Mutating an antibody against a tyrosine recombinase domain protein

The target is a Tyr recombinase domain-containing protein from Eubacteriales, and the sequence used here may be just one domain of it.

Target sequence: MNKKTVALTDQQYIDIITSIKSGFCHAGREYKPNERIATALTLEANLGLRISDILQLHYCDIIKDGDRYRLNISEIKTGKERIFTVPEEIREYINDYRIGNHMTEQQHLFDLSERQIQKHLLHLDNLKMTA

The binder is an antibody Fv with heavy and light variable domains.

Starting design: VH: DVQLQESGPSLVKPSQTLSLTCSVTGDSITSNYWSWIRKFPGNRLEYMGYVKDDGTAYYNPSLKSRISITRDTSKNQYYLDLNSVTTEDTATYYCANRRGEYWGQGTLVTVSA VL: DIVLTQSPATLSVTPGNSVSLSCRASQSNILFLHWYQQKSHESPRLLIKYWDERISGIPSRFSGSGSGTDFTLSINSVETEDFGMYFCQQRFFGLYTFGGGTKLEIK

Modelled complex:
């Protein structure tokens, strides 16, 4: 997250994701349901990766290494290499999203910018969230 | 369509091993993770464990010392072995895939002397 | 361990009325709460995955929601085929548990 994004509690993540899934209105503008942003935020909450790293993911980046799945991330902001164990439940969630959206394993999971996500978060923060 | 069918004894004596088979049709057993769930009298469900696509298994910690879940890919079947049963293991046993999308019809197993 | 507490244990309803079934988790887990239906003499059926995603083929009168550790299954305008048991399930990093169930019965 950049400097304008604060750490969110589990309750705040659920509320934000729910609103993004259902759609919302802010200042006369309708924000349609957005599965992509909701899924990206769900992964951020559960993997502990920065949203910028989430947005660069492909399903094929999750590789089987012995009896577990791993994700090797070169973090965009720091350049630091990190290896994450991906729990089965998270891998299945990501694959459900990919298949449901008719995506190949080689496509970016999210055709989104960080700015688009920050825009949604800003407007929801003004409407629904307490500081 | 994926179909699951439980088979095995309906009556087992205390201290024996309960052994059940799940036959899978309509999909390869290597295409999914396969689980056993049981329903006790009084409608309580317990997740017992599952076997992964590579043949390794995960078990509910409460059963860890006496449960084994294995598979045979050539027969497209997977198995439950529950050792040292007591009357408290009397339940309806279901096979299902790990995500709960497909279920067998269930088989009642009674443990009594 | 994660404990799932379902309430009420029994809910009597006249067909056509709406109901809400509660599942409270002992820990927060925003991905891994699911809902099942089990009618008399049938196997469980998955209704809702990931607290609010309806499974294909499940009628739109079923919906799920969550708030922190509190999760709700709502049935809008209950039909006679809806009577039976309802279970929530947590699948969290190998810790798979079911709630105690809610029996939905005709009033």
């Amino acid at each position: 997250m950049n400097k304008k994004t604060v750490a969110l509690t589990d309750q705040q993540y659920i509320d934000i994701i729910t609103s993004i899934k259902s759609g919302f209105c802010h200042a006369g503008r309708e924000y349609k349901p957005n599965e992509r942003i909701a899924t990206a935020l769900t992964l951020e909450a559960n993997l502990g990766l920065r949203i910028s790293d989430i947005l660069q993911l492909h399903y094929c980046d999750i590789i089987k290494d012995g009896d577990r799945y791993r994700l090797n991330i070169s973090e965009i902001k720091t350049g630091k290499e990190r290896i994450f164990t991906v729990p089965e439940e998270i891998r299945e969630y990501i694959n459900d999203y990919r298949i449901g959206n008719h995506m190949t394993e080689q496509q970016h999971l999210f055709d989104l910018s960080e700015r688009q996500i920050q825009k949604h978060l800003l407007h929801l923060d003004n409407l629904k969230m307490t500081a | 369509d994926v179909q699951l069918q439980e088979s095995g004894p309906s009556l087992v004596k205390p201290s024996q091993t309960l052994s059940l088979t799940c036959s899978v049709t309509g999909d390869s057993i290597t295409s999914n993770y396969w689980s056993w769930i049981r329903k006790f009298p009084g409608n309580r469900l317990e997740y017992m464990g599952y076997v992964k696509d590579d043949g390794t298994a995960y078990y509910n910690p409460s059963l860890k010392s006496r449960i084994s879940i294995t598979r045979d890919t050539s027969k497209n079947q997977y198995y439950l072995d529950l050792n040292s049963v007591t009357t408290e293991d009397t339940a309806t046993y279901y096979c299902a895939n790990r995500r709960g999308e497909y279920w067998g019809q269930g088989t009642l197993v009674t443990v009594s002397a | 361990d994660i404990v799932l507490t379902q309430s009420p244990a029994t809910l009597s309803v006249t067909p056509g009325n709406s109901v809400s079934l509660s599942c409270r988790a002992s820990q927060s887990n925003i991905l891994f709460l699911h809902w099942y239906q089990q009618k008399s003499h049938e196997s469980p059926r998955l209704l809702i995955k990931y607290w609010d995603e309806r499974i294909s083929g499940i009628p739109s009168r079923f919906s799920g929601s969550g708030s922190g550790t509190d999760f709700t299954l709502s049935i809008n305008s209950v039909e006679t085929e809806d009577f039976g048991m309802y279970f929530c399930q947590q699948r969290f990093f190998g810790l798979y548990t079911f709630g105690g169930g809610t029996k939905l019965e005709i009033k």

The site is mostly helical. An acidic stretch of the target presents E88, E89, E92 and D96, with P87, I90 and Y93 offering surfaces for packing. K64 lies on a strand, D67 in a loop, and I14, T18 and K21 along a helix near the start of the chain.

Antibody residues are marked heavy or light, and unmarked residues belong to the target. Numbering runs sequentially along each chain and follows no antibody scheme. Each trial mutates the parent, meaning the best design so far, and is compared with it. However plausible they seem, all structures and binding effects here are computed, not measured.

Problem 1. Heavy R99, in CDR-H3, rests against E92 and forms a salt bridge with D96. What does heavy R99E do?

Solution. Computed binding goes down, and the parent stays. The variant cannot be placed reliably on the target, so its contacts are unknown. The charge reversal probably turns attraction to the acidic stretch into repulsion.

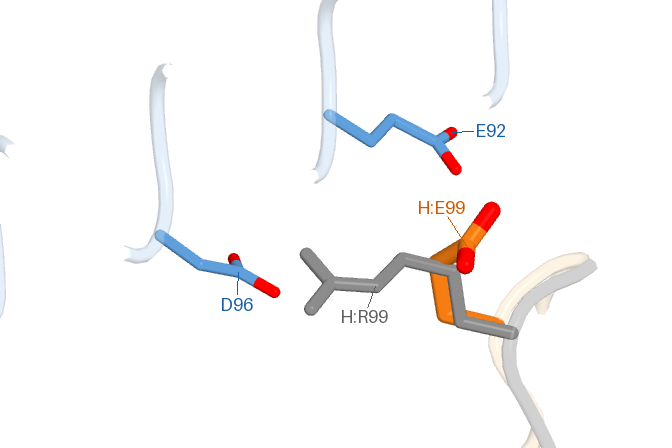
Heavy R99E laid onto the parent's pose, with the old side chain gray, the new one orange, and target E92 and D96 blue. Here and below, any dashes link polar atoms that lie close in one sampled model; the description keeps to bonds found in a majority of the models.

Problem 2. Light Y50, in CDR-H3's partner domain on loop CDR-L2, lies against Y93. How does light Y50S compare?

Solution. It ranks lower and is dropped. No dependable complex emerges, but serine is presumably too small to replace the ring's contact with Y93.

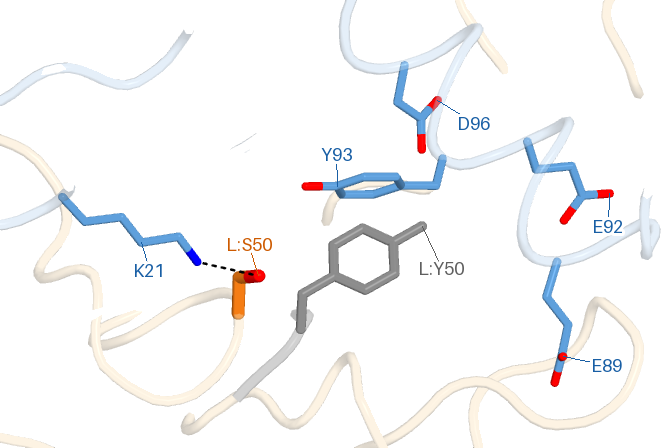
Light Y50S with target K21, E89, E92, Y93 and D96.

Problem 3. Light Y50M replaces the same ring beside Y93 with methionine. What follows?

Solution. The predicted effect is negative, so tyrosine remains. The variant's placement is again uncertain. A flexible hydrophobic chain seems a poor substitute for a flat aromatic ring here.

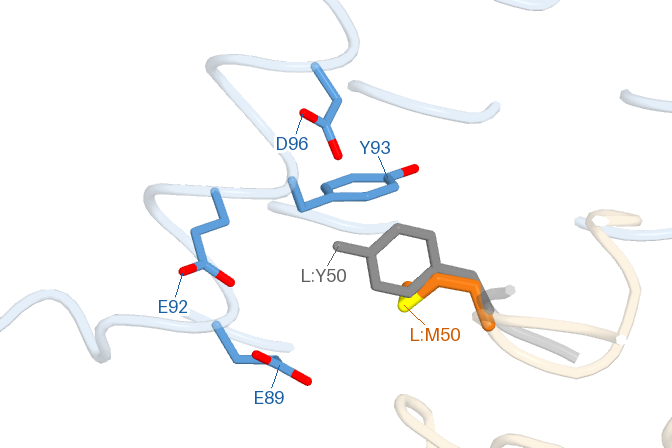
Light Y50M with target E89, E92, Y93 and D96.

Problem 4. Heavy R98, in CDR-H3, forms salt bridges with E88 and E92. How does heavy R98V fare?

Solution. It is predicted to bind worse and is set aside. There is no trustworthy structure to inspect, but short, neutral valine cannot form salt bridges, which likely explains the loss.

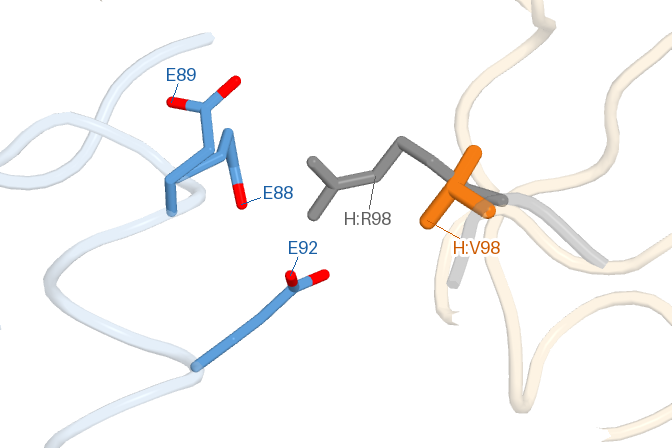
Heavy R98V laid onto the parent's pose, with target E88, E89 and E92.

Problem 5. Heavy D54, in CDR-H2, forms a salt bridge with K64. What is the effect of heavy D54S?

Solution. Computed binding goes up sharply, and this variant becomes the parent. The serine hydrogen-bonds to D67, which also gains a salt bridge from heavy K52 and a hydrogen bond from heavy T56. Farther away, light Y50 gains a hydrogen bond to D96, while light S28 leaves D10 and light E53 loses its salt bridge with K21. The aspartate may have been repelling D67 even as it attracted K64, so a neutral polar residue could suit the loop better.

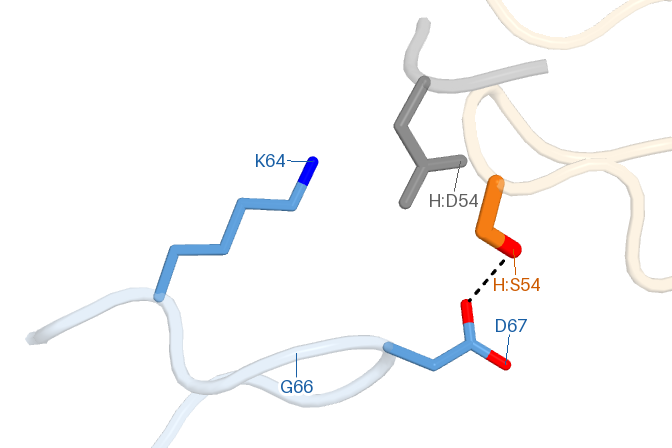
Heavy D54S with target K64, G66 and D67.

Problem 6. In the current parent, light L31 of CDR-L1 touches I14. What happens with light L31P?

Solution. The variant ranks higher, and the mutation is carried forward. Proline nestles against T42 and Y93. Its ring restricts the backbone and may hold the loop in a shape that fits this patch.

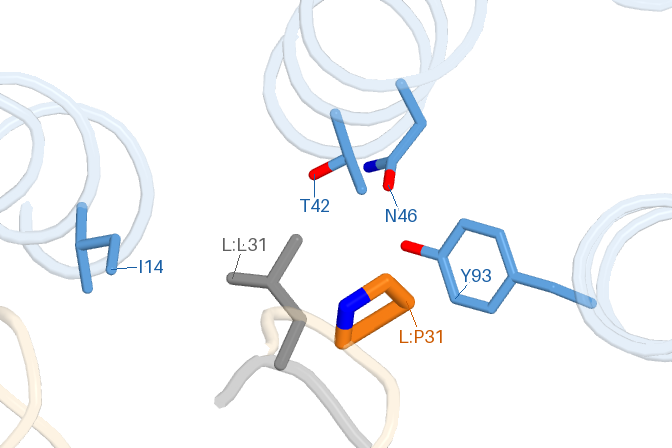
Light L31P with target I14, T42, N46 and Y93.

Problem 7. Light F32, also in CDR-L1, sits against E89 and I90. How does light F32L rank?

Solution. It ranks far lower, leaving the parent unchanged. Leucine only grazes E89, I90 and Y93, and light P31 loses its contacts with T42 and Y93. Light S28 now meets Q11 and light I30 meets N46, apparently without compensating. The phenyl ring probably fills space that leucine cannot.

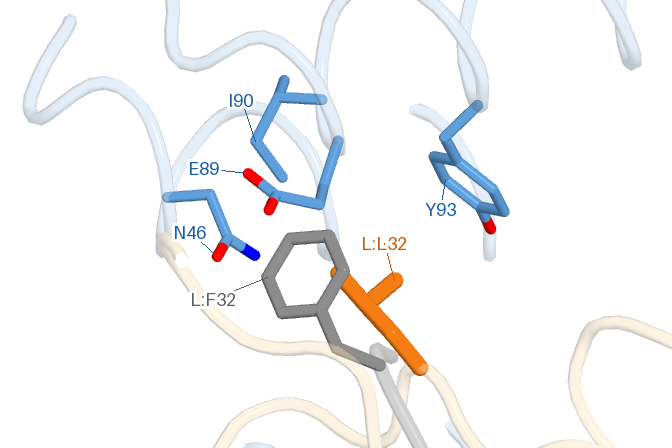
Light F32L with target N46, E89, I90 and Y93.

Problem 8. Heavy K52, in CDR-H2, has a salt bridge with D67. What does heavy K52H do?

Solution. Computed binding goes down, so lysine is kept. Histidine touches D67 without a salt bridge, while heavy R98 gains packing with E88 and the light G68 backbone gains a hydrogen bond to D15. Being shorter and mostly uncharged, histidine is likely a poorer partner for the aspartate.

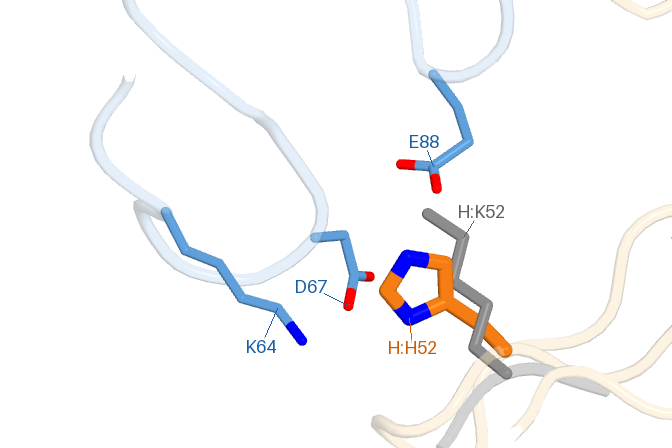
Heavy K52H with target K64, D67 and E88.

Problem 9. Light Y96, in CDR-L3, hydrogen-bonds to E89. What comes of light Y96R?

Solution. The predicted effect is strongly negative, and the mutation is discarded. How the variant would sit is unclear. Arginine can pair with glutamate in principle, but this position may depend on tyrosine's shape and the placement of its hydroxyl.

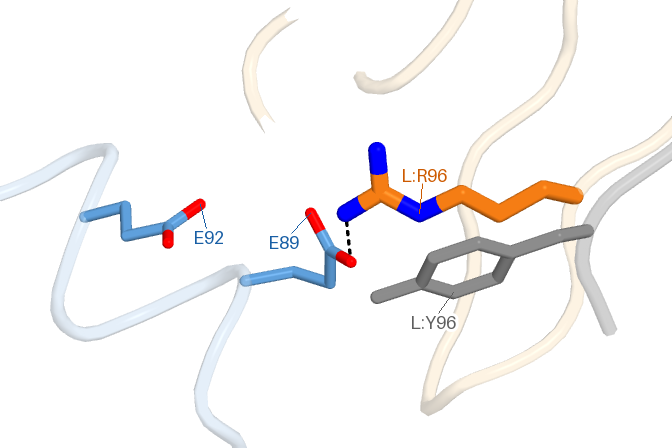
Light Y96R with target E89 and E92.

Problem 10. Light R91, in CDR-L3, makes only glancing contact with E89. How does light R91S compare?

Solution. It is predicted to bind better and takes over as parent. Serine likewise just brushes E89. Light W51 gains contact with T18, and the light F93 backbone loses its hydrogen bond to E89. These contacts do not clearly explain the gain, though a smaller side chain might ease crowding among the loops.

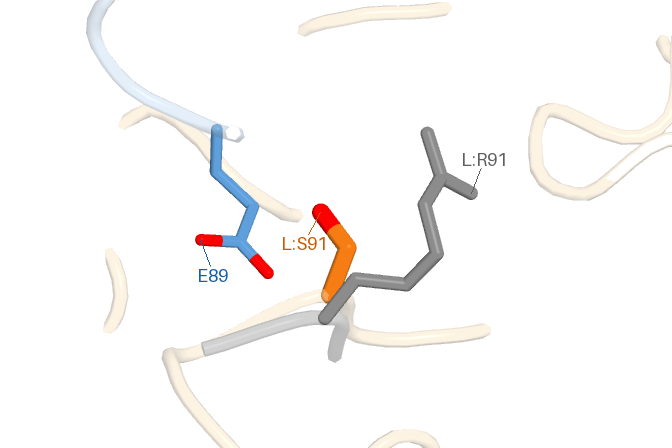
Light R91S with target E89.

Problem 11. With light S91 in place, light F32 still lies against E89 and I90. What does light F32L do in this parent?

Solution. Computed binding again goes down steeply, and phenylalanine stays. Leucine keeps the packing with E89 but not I90. Light I30 picks up I17, while light W51 parts from T18 and light E53 loses a salt bridge to K21 that had re-formed in the parent. Both leucine trials weaken contact with I90, suggesting that the ring's reach matters.

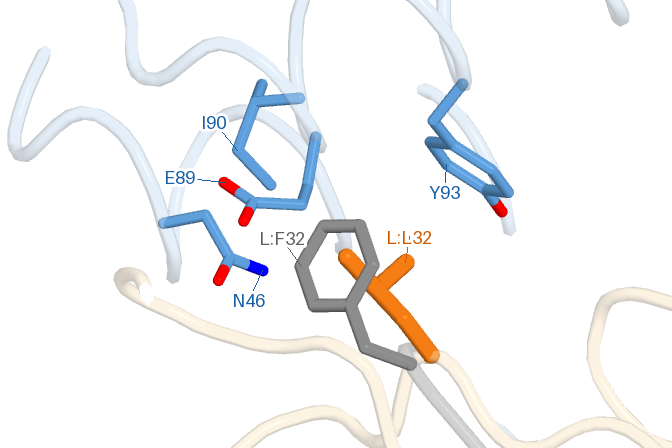
Light F32L with target N46, E89, I90 and Y93.

Problem 12. Light Y50 now rests against Y93 and D96 and hydrogen-bonds to D96. How does light Y50Q fare?

Solution. It is predicted to bind far worse and is not kept. No reliable arrangement is found for the complex. Glutamine can form hydrogen bonds, but like serine and methionine it lacks an aromatic ring, the likely common cause of these losses.

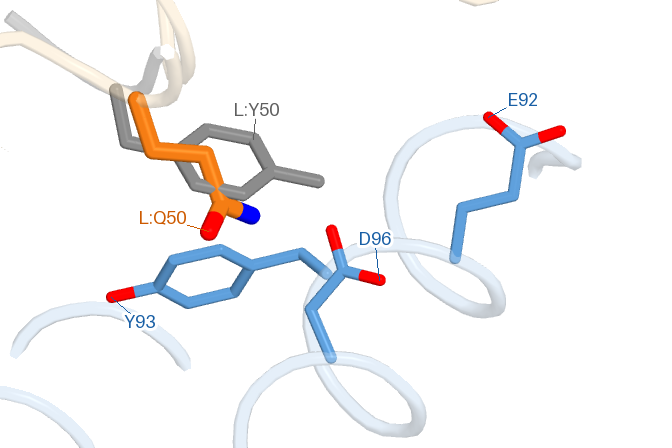
Light Y50Q laid onto the parent's pose, with target E92, Y93 and D96.

Problem 13. Heavy Y33, in CDR-H1, both leans on E88 and hydrogen-bonds to it. What is the effect of heavy Y33H?

Solution. The variant ranks about level with the parent, which is retained. Histidine makes the same kinds of contact with E88, so either polar ring appears to serve.

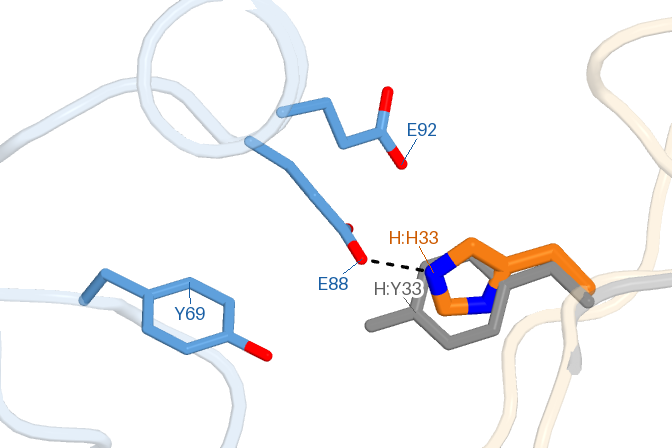
Heavy Y33H with target Y69, E88 and E92.

Problem 14. Light K49, a framework residue, forms a salt bridge with D96. What happens with light K49R?

Solution. Computed binding is essentially unchanged, and lysine remains. Arginine scarcely contacts D96. This salt bridge may contribute little, perhaps because heavy R99 and light Y50 also engage that aspartate.

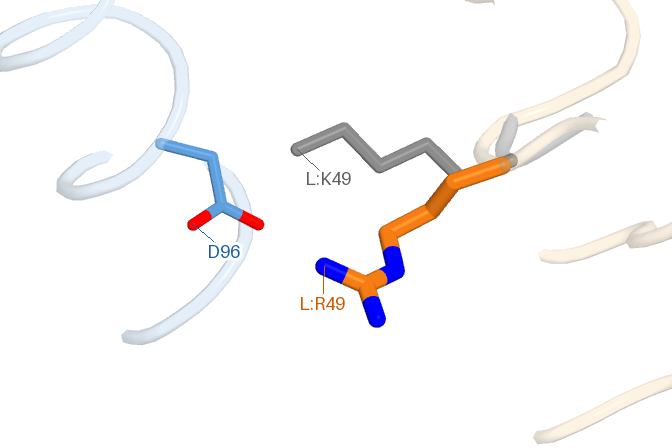
Light K49R with target D96.

Problem 15. Light S91 is in marginal contact with E89. How does light S91G rank?

Solution. It ranks far lower, so serine stays. The variant has no dependable placement, and so faint a contact hardly explains the drop. Glycine may loosen CDR-L3. Together with the arginine result, this suggests that a small side chain fits better than a bulky one or none.

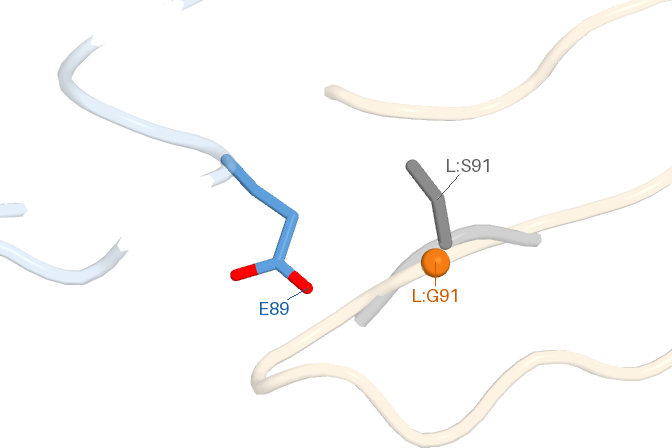
Light S91G laid onto the parent's pose, with target E89.

Problem 16. Light F93, in CDR-L3, lies across P87, E89 and I90. What does light F93W do?

Solution. The predicted effect is roughly neutral, and the parent stands. Tryptophan rests on P87 and hydrogen-bonds to E89 through its backbone, which may offset the lost packing with E89 and I90.

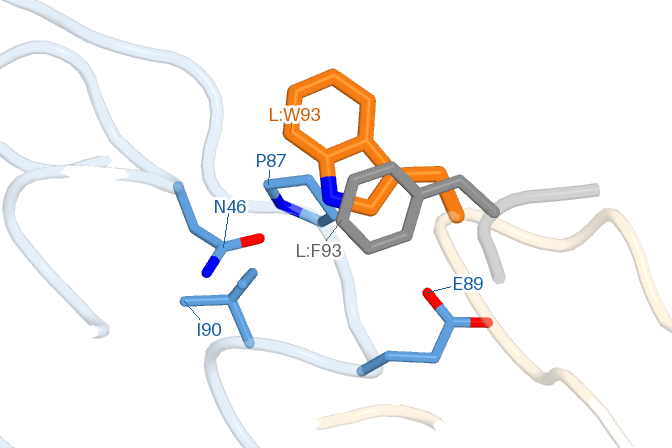
Light F93W with target N46, P87, E89 and I90.

The best design overall carries heavy D54S, light L31P and light R91S. It is predicted to bind far better than the starting design, and its interface is modelled with confidence.

Final design: VH: DVQLQESGPSLVKPSQTLSLTCSVTGDSITSNYWSWIRKFPGNRLEYMGYVKDSGTAYYNPSLKSRISITRDTSKNQYYLDLNSVTTEDTATYYCANRRGEYWGQGTLVTVSA VL: DIVLTQSPATLSVTPGNSVSLSCRASQSNIPFLHWYQQKSHESPRLLIKYWDERISGIPSRFSGSGSGTDFTLSINSVETEDFGMYFCQQSFFGLYTFGGGTKLEIK

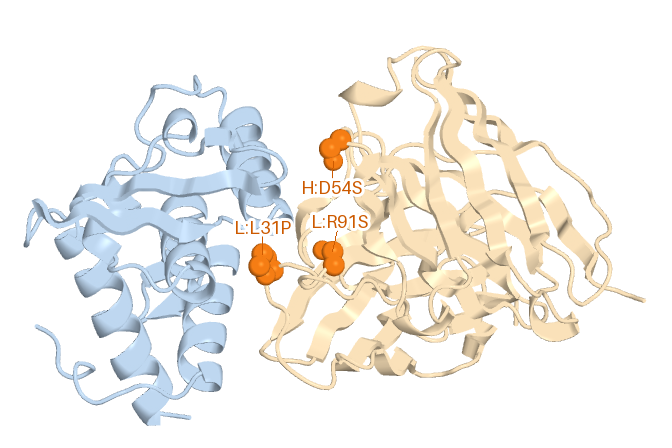
The whole final complex, with the target pale blue, the binder pale orange, and side chains that differ from the start as orange spheres.

Along this target's acidic stretch, the predictions favor long, positive side chains at heavy R98 and heavy R99, which together reach E88, E92 and D96. Around D67, they favor the positive charge of heavy K52 and a small, neutral hydrogen-bonding residue at heavy S54. They also favor aromatic rings, with light Y50 against Y93 and D96, light F32 against E89 and I90, and light Y96 bonded to E89. Compact light P31 and small light S91 complete the set, possibly by shaping their loops.

There is some freedom elsewhere, since heavy Y33H, light K49R and light F93W each leave computed binding about the same. The predictions argue against removing the positive charges at heavy K52, heavy R98 or heavy R99, restoring the acid at heavy S54, or putting glycine at light S91. They also disfavor the non-aromatic replacements tried at light F32, light Y50 and light Y96, even one whose charge seems to complement the target.